# Learning a Protein Interface One Mutation at a Time: A Minibinder on a MarR Family Regulator

The target is a MarR family transcriptional regulator from the DPANN group, and the binder is a 92-residue minibinder.

Target sequence: MSGSDSIKEANNIIDYLDHLKDEIREELDDHLESINENTEEIAIQNSAVSEIDNRLNKLEEKMDRIHFMFKQLIAKSLISVELSKKEQQVFLILYTHDGFLGMEGLSPKANLSRSAVEDALVSLMDKGIPIEREIIDKDVYFRLNQDFRLRQAKDSIVRIDPDVKRQFQNTLLRKFFQSET

Starting binder sequence: SSSRESAAELLERLKRAFGNKAESDDPDELRDVAEEIVEILRERADEEDVSAFEEKYEEIKSNGDDDVEELKDLIFDLGIVARIALEDDESQ

All the structures here are computed models, and whether each change helped or hurt binding was likewise predicted by computation, never checked by measurement.

## 1. I80L + E87F

Both mutations fell on helix 4 of the binder. Ile80 packed against the target's Tyr95, Thr96 and Leu172. Glu87 hydrogen-bonded to the target's Gln146 but also sat near Asp98, which carries the same negative charge.

With I80L + E87F in place, binding to the target was predicted to be much weaker than for the starting design, which remained the current lead. The model no longer placed the binder reliably, so no new contacts can be read from it. Since the two mutations came together, neither can be singled out for blame.

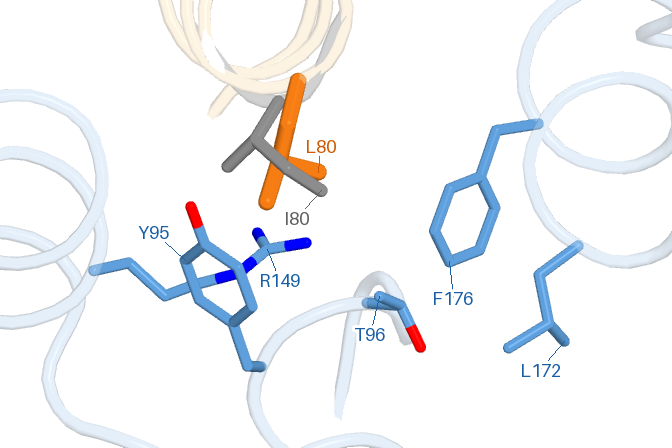
The I80L mutation, with the old side chain in gray, the new one in orange and the target's Tyr95, Thr96, Arg149, Leu172 and Phe176 in blue. In every panel, a dashed line is a polar contact in that particular model; the description keeps to bonds found in a majority of the models.

## 2. A82L

Ala82, also on helix 4, was so short that it only just reached the target's Phe176.

When A82L was modeled, the complex with the target was predicted to be stabilized, and this mutant became the current lead. Leu82 now packed against Phe176. Elsewhere, the binder's Ala22 and Val33 gained contact with the target's Phe177, and Ile75 with Leu173, while Phe18 lost Leu173. The likely reason is that a larger nonpolar side chain covers more of the target's greasy phenylalanine than alanine's single methyl group can.

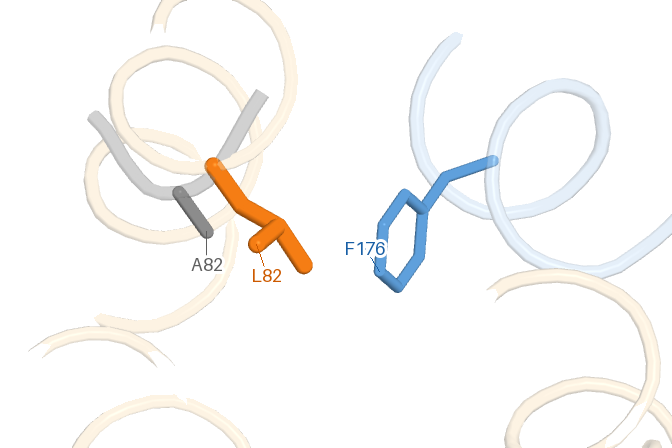
The A82L mutation beside the target's Phe176.

## 3. I80Q

This mutation returned to position 80 on helix 4. In the current lead, Ile80 packed against the target's Tyr95, Thr96, Arg149 and Leu172.

Upon I80Q, the complex with the target was predicted to form far less readily, and the mutation was dropped. Gln80 still lay against Tyr95 and Thr96 and gained a hydrogen bond to Arg149, but its contact with Leu172 was gone. Probably the polar side chain was a poor replacement for a nonpolar one here, and the new hydrogen bond did not make up the difference.

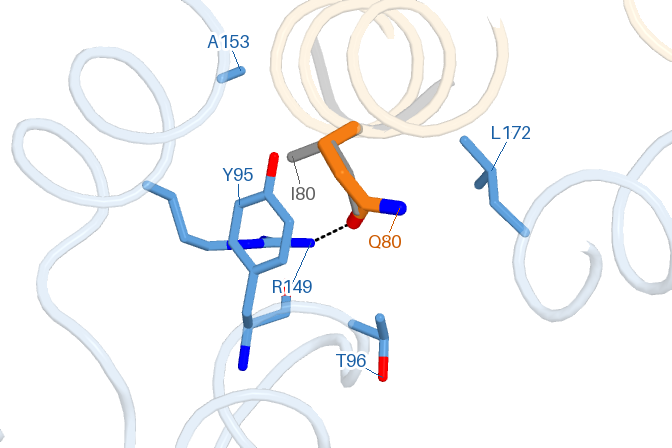
The I80Q mutation, with the target's Tyr95, Thr96, Arg149, Ala153 and Leu172.

## 4. I75F

Ile75, on helix 4, packed against the target's Leu173.

For the binder in complex with the target, I75F was predicted to be an affinity-reducing change, so the lead stood. Phe75 made only marginal contact with Leu173 and Phe177. Three contacts with the target's C-terminal phenylalanines also disappeared: Leu11 with Phe176, and Ala22 and Val33 with Phe177. New contacts, including a hydrogen bond from the backbone of the binder's Gly19 to the target's Gln178, did not compensate. Phenylalanine is nonpolar too, so its greater bulk is the likelier problem.

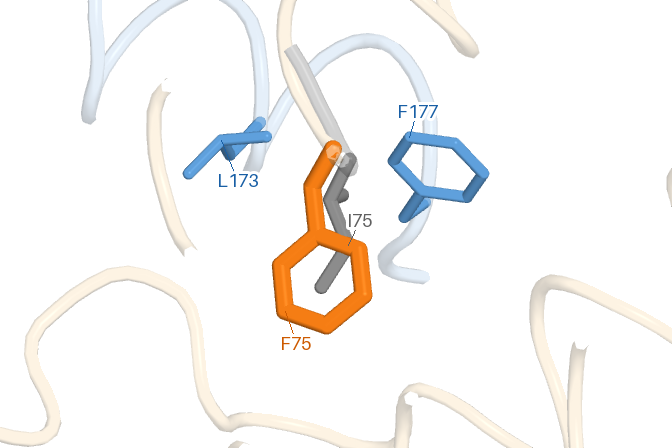
The I75F mutation near the target's Leu173 and Phe177.

## 5. E23D

Glu23, on helix 1, formed a salt bridge with the target's Arg174.

Annotation for E23D: predicted affinity-neutral. The lead was unchanged. Asp23 lost the salt bridge and came only marginally close to the target's Asn170. Aspartate keeps the negative charge but is one carbon shorter, which may be why it no longer engaged the arginine. In this prediction, then, the salt bridge seems to have been worth little.

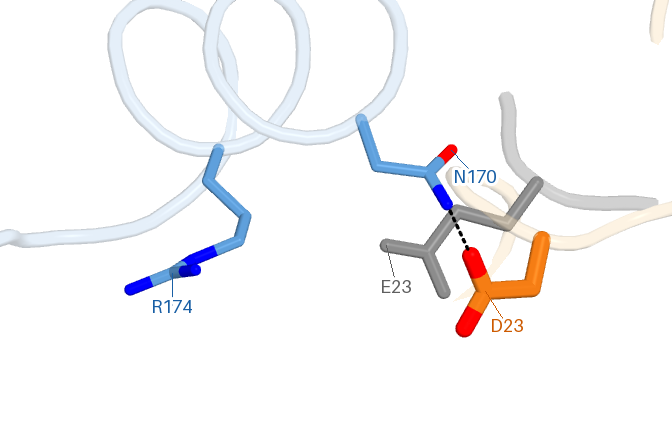
The E23D mutation, with the target's Asn170 and Arg174.

## 6. K56I

Lys56 sits on helix 3, where its side chain hydrogen-bonded to the backbone of the target's Ala153 and Lys154.

With K56I in place, binding to the target was predicted to be much weaker than for the current lead, and the mutation was not kept. Ile56 hardly met Ala153. Nearby, the binder's Asp49 lost its salt bridge with the target's Lys154; Glu55 formed one instead, but also came close to the like-charged Asp155. Phe18 and Val33 lost Phe177. One plausible factor is that isoleucine's side chain cannot hydrogen-bond at all.

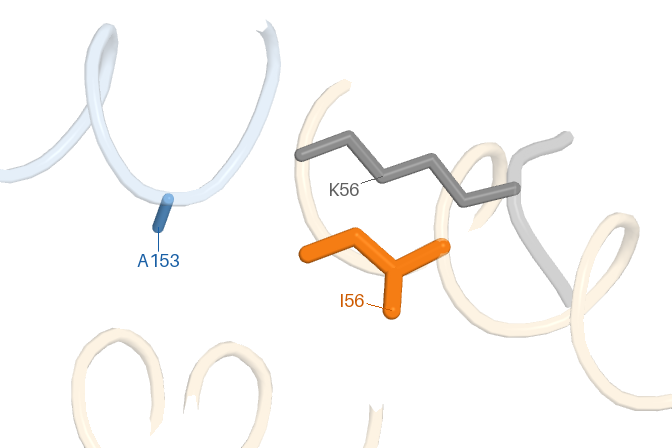
The K56I mutation beside the target's Ala153, with the old binder laid onto the new pose.

## 7. L14Y

Leu14, on helix 1, packed against the target's Phe177.

When L14Y was modeled, the complex with the target was predicted to be essentially unaffected, and the lead stayed as it was. Tyr14 packed against both Phe176 and Phe177, but Ala22 lost its contact with the target's Leu173, and Val33 its contact with Phe177. An aromatic ring appears to suit these phenylalanines about as well as leucine does, perhaps with gains and losses canceling.

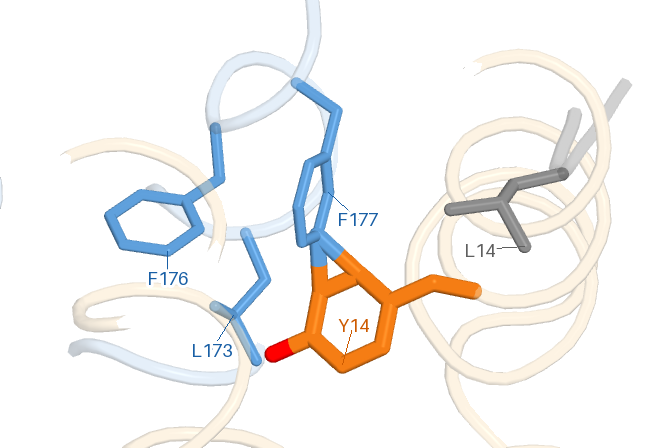
The L14Y mutation near the target's Leu173, Phe176 and Phe177, with the old binder laid onto the new pose.

## 8. I37L + K56Y

Ile37, on helix 2, packed against the target's Phe177. Lys56, on helix 3, made the backbone hydrogen bonds described above.

Upon I37L + K56Y, the complex with the target was predicted to form far less readily, so neither mutation was carried forward. Neither Leu37 nor Tyr56 kept a steady contact with the target, and Leu11, Ala22 and Val33 also lost contacts. The pair cannot be untangled, though the poor result for K56I makes position 56 a reasonable suspect. Tyrosine can hydrogen-bond, but here it did not replace lysine's contacts.

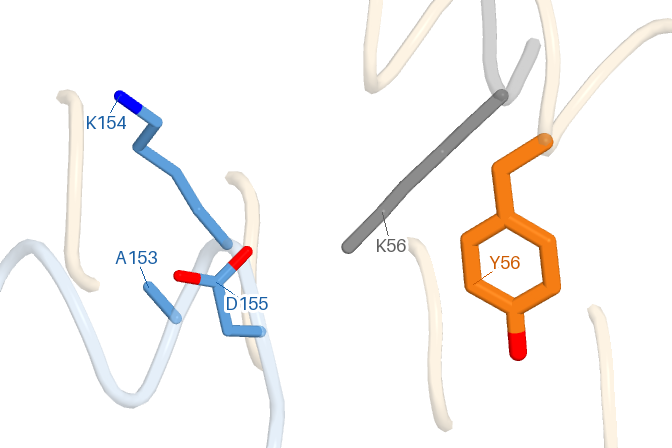
The K56Y mutation, with the target's Ala153, Lys154 and Asp155.

## 9. K15S

Lys15, on helix 1, packed against the target's Phe177.

For the binder in complex with the target, K15S was predicted to be an affinity-neutral change, and the lead was retained. Ser15 still touched Phe177, and its side chain hydrogen-bonded to the backbone of Phe177 and Gln178. The small polar residue may have traded lysine's longer reach for those hydrogen bonds, at no net benefit.

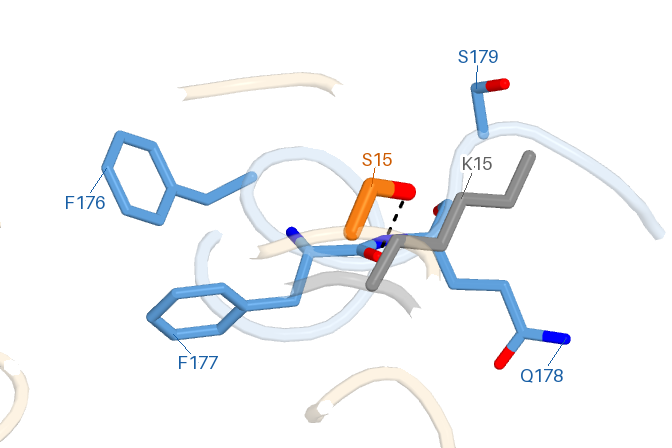
The K15S mutation, with the target's Phe176, Phe177, Gln178 and Ser179.

## 10. G79M + I80V

These neighbors lie on helix 4. Gly79 had no steady contact with the target, while Ile80 packed against Tyr95, Thr96, Arg149 and Leu172.

Annotation for G79M + I80V: predicted affinity-enhancing. Both mutations entered the new current lead. Met79 still made no steady contact, and Val80 kept only Tyr95. Elsewhere, the binder's Ala52 and Lys56 packed against the target's Lys154, and Asp73 against Lys165. The direct contacts do not explain the gain, and the two mutations were not tested apart. The result does show that valine, smaller but still nonpolar, can be accepted at position 80 in this pairing.

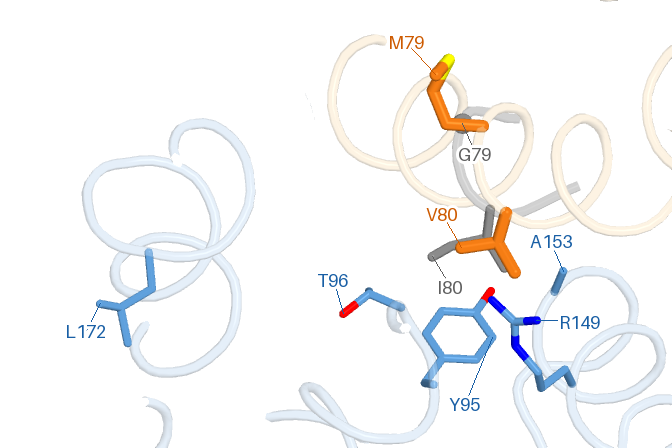
The G79M and I80V mutations, with the target's Tyr95, Thr96, Arg149, Ala153 and Leu172.

## 11. F76M

Phe76, on helix 4, packed against the target's Leu92, Tyr95, Thr96, Lys165 and Gln169.

With F76M in place, binding to the target was predicted to be stronger than for the current lead, and the mutant took over that role. Met76 packed against Gln169, Leu172 and Leu173. One helical turn away, the binder's Lys72 now packed against Gln169 and Leu173 and hydrogen-bonded to Asn170. Methionine's flexible nonpolar chain may fit against the leucines better than a rigid ring.

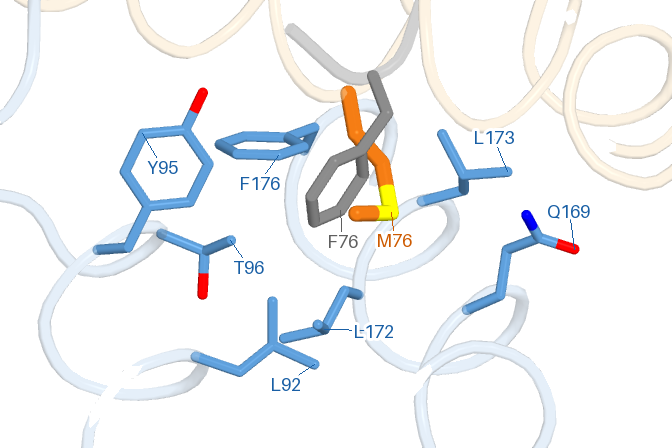
The F76M mutation, with the target's Leu92, Tyr95, Thr96, Gln169, Leu172, Leu173 and Phe176.

## 12. A52F

Ala52, on helix 3, packed against the target's Lys154.

When A52F was modeled, the complex with the target was predicted to be about as stable as before, and the lead held. Phe52 still packed against Lys154, but the neighboring Lys56 lost its hydrogen bonds to the backbone of Ala153 and Lys154. That loss is instructive: it came without a predicted penalty, so those hydrogen bonds alone may not account for the harm done by K56I.

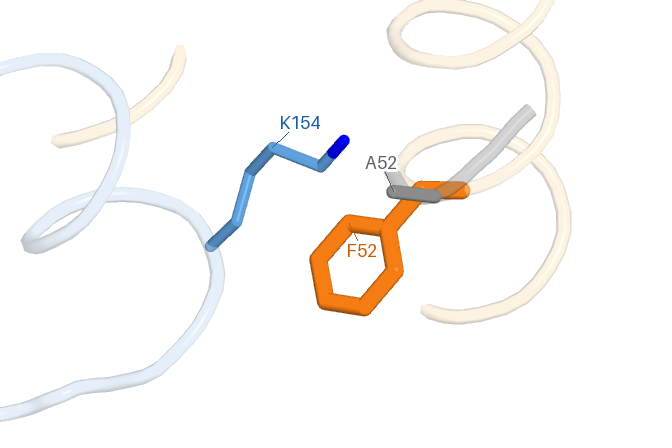
The A52F mutation beside the target's Lys154.

## 13. S3A + E69D

Ser3, in the binder's N-terminal loop, had no steady contact with the target. Glu69, on helix 4, formed a salt bridge with the target's Arg166.

Upon S3A + E69D, the complex with the target was predicted to form about as readily as before, and the lead did not change. Ala3 remained without contact. Asp69 kept the salt bridge, packed against Arg166, and its backbone hydrogen-bonded to Gln169. The preserved negative charge probably explains why the shorter side chain was tolerated.

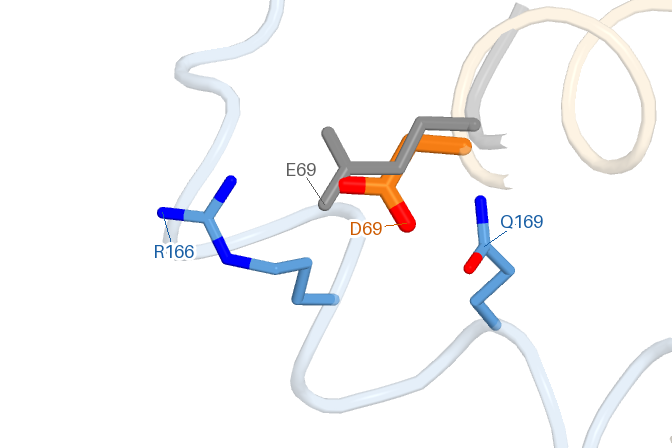
The E69D mutation, with the target's Arg166 and Gln169.

## 14. D26A

Asp26 lies in a loop, without steady contact with the target.

For the binder in complex with the target, D26A was predicted to be an affinity-neutral change, and it was not adopted. Ala26 made no contact either. The only shift was at Met76, which gained Thr96 and lost Gln169. Removing a charge this far from the target would be expected to matter little.

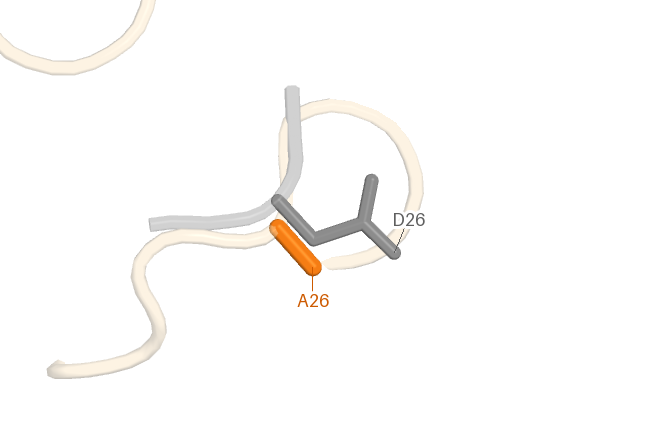
The D26A mutation, with no target residue close enough to be drawn.

## 15. L14F

Leu14, on helix 1, again began packed against the target's Phe177.

Annotation for L14F: predicted affinity-neutral. The lead was kept. Phe14 still packed against Phe177, while the binder's Arg83 lost its packing against Phe176. As with tyrosine, an aromatic ring seems an acceptable substitute for leucine here, but not an improvement.

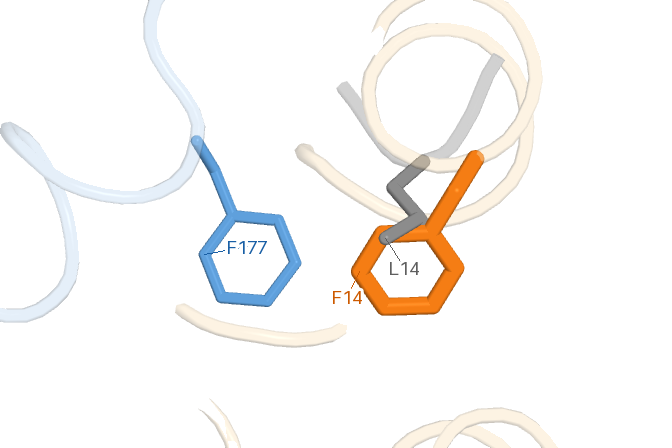
The L14F mutation beside the target's Phe177.

## The best design and what this target wants

The overall best design carries A82L, G79M, I80V and F76M, and its binding was predicted to be far stronger than that of the starting design.

Final binder sequence: SSSRESAAELLERLKRAFGNKAESDDPDELRDVAEEIVEILRERADEEDVSAFEEKYEEIKSNGDDDVEELKDLIMDLMVVLRIALEDDESQ

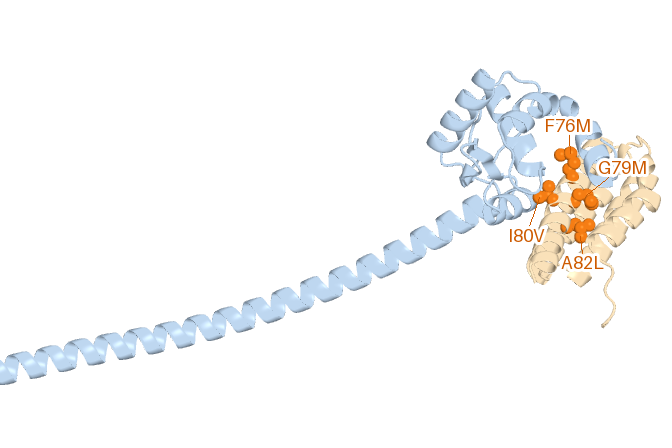
The whole final complex, with the target in pale blue, the binder in pale orange and the side chains that differ from the start as orange spheres.

The predictions favor a binder whose helix 4 presents a mostly nonpolar face to the target. Position 82 gained from leucine, and position 76 from methionine in place of phenylalanine. Position 80 favors a nonpolar side chain: glutamine was costly, and valine was accepted, though only alongside G79M. Position 75 is better left as isoleucine than enlarged to phenylalanine. Position 14, on helix 1, should stay nonpolar or aromatic, since leucine, tyrosine and phenylalanine scored alike against Phe177.

Around this core, charge matters unevenly. Lysine is the safest choice at position 56: isoleucine was clearly harmful, and tyrosine failed in a pair that leaves its own share uncertain. An acidic residue at position 69 can pair with the target's Arg166, and either length appears to serve. The salt bridge from position 23 to Arg174 looks dispensable, as does lysine at position 15.

What to avoid, then, is a polar side chain at position 80, extra bulk at position 75, and the loss of lysine at position 56. Changes in loops away from the target, such as D26A, are expected to do little.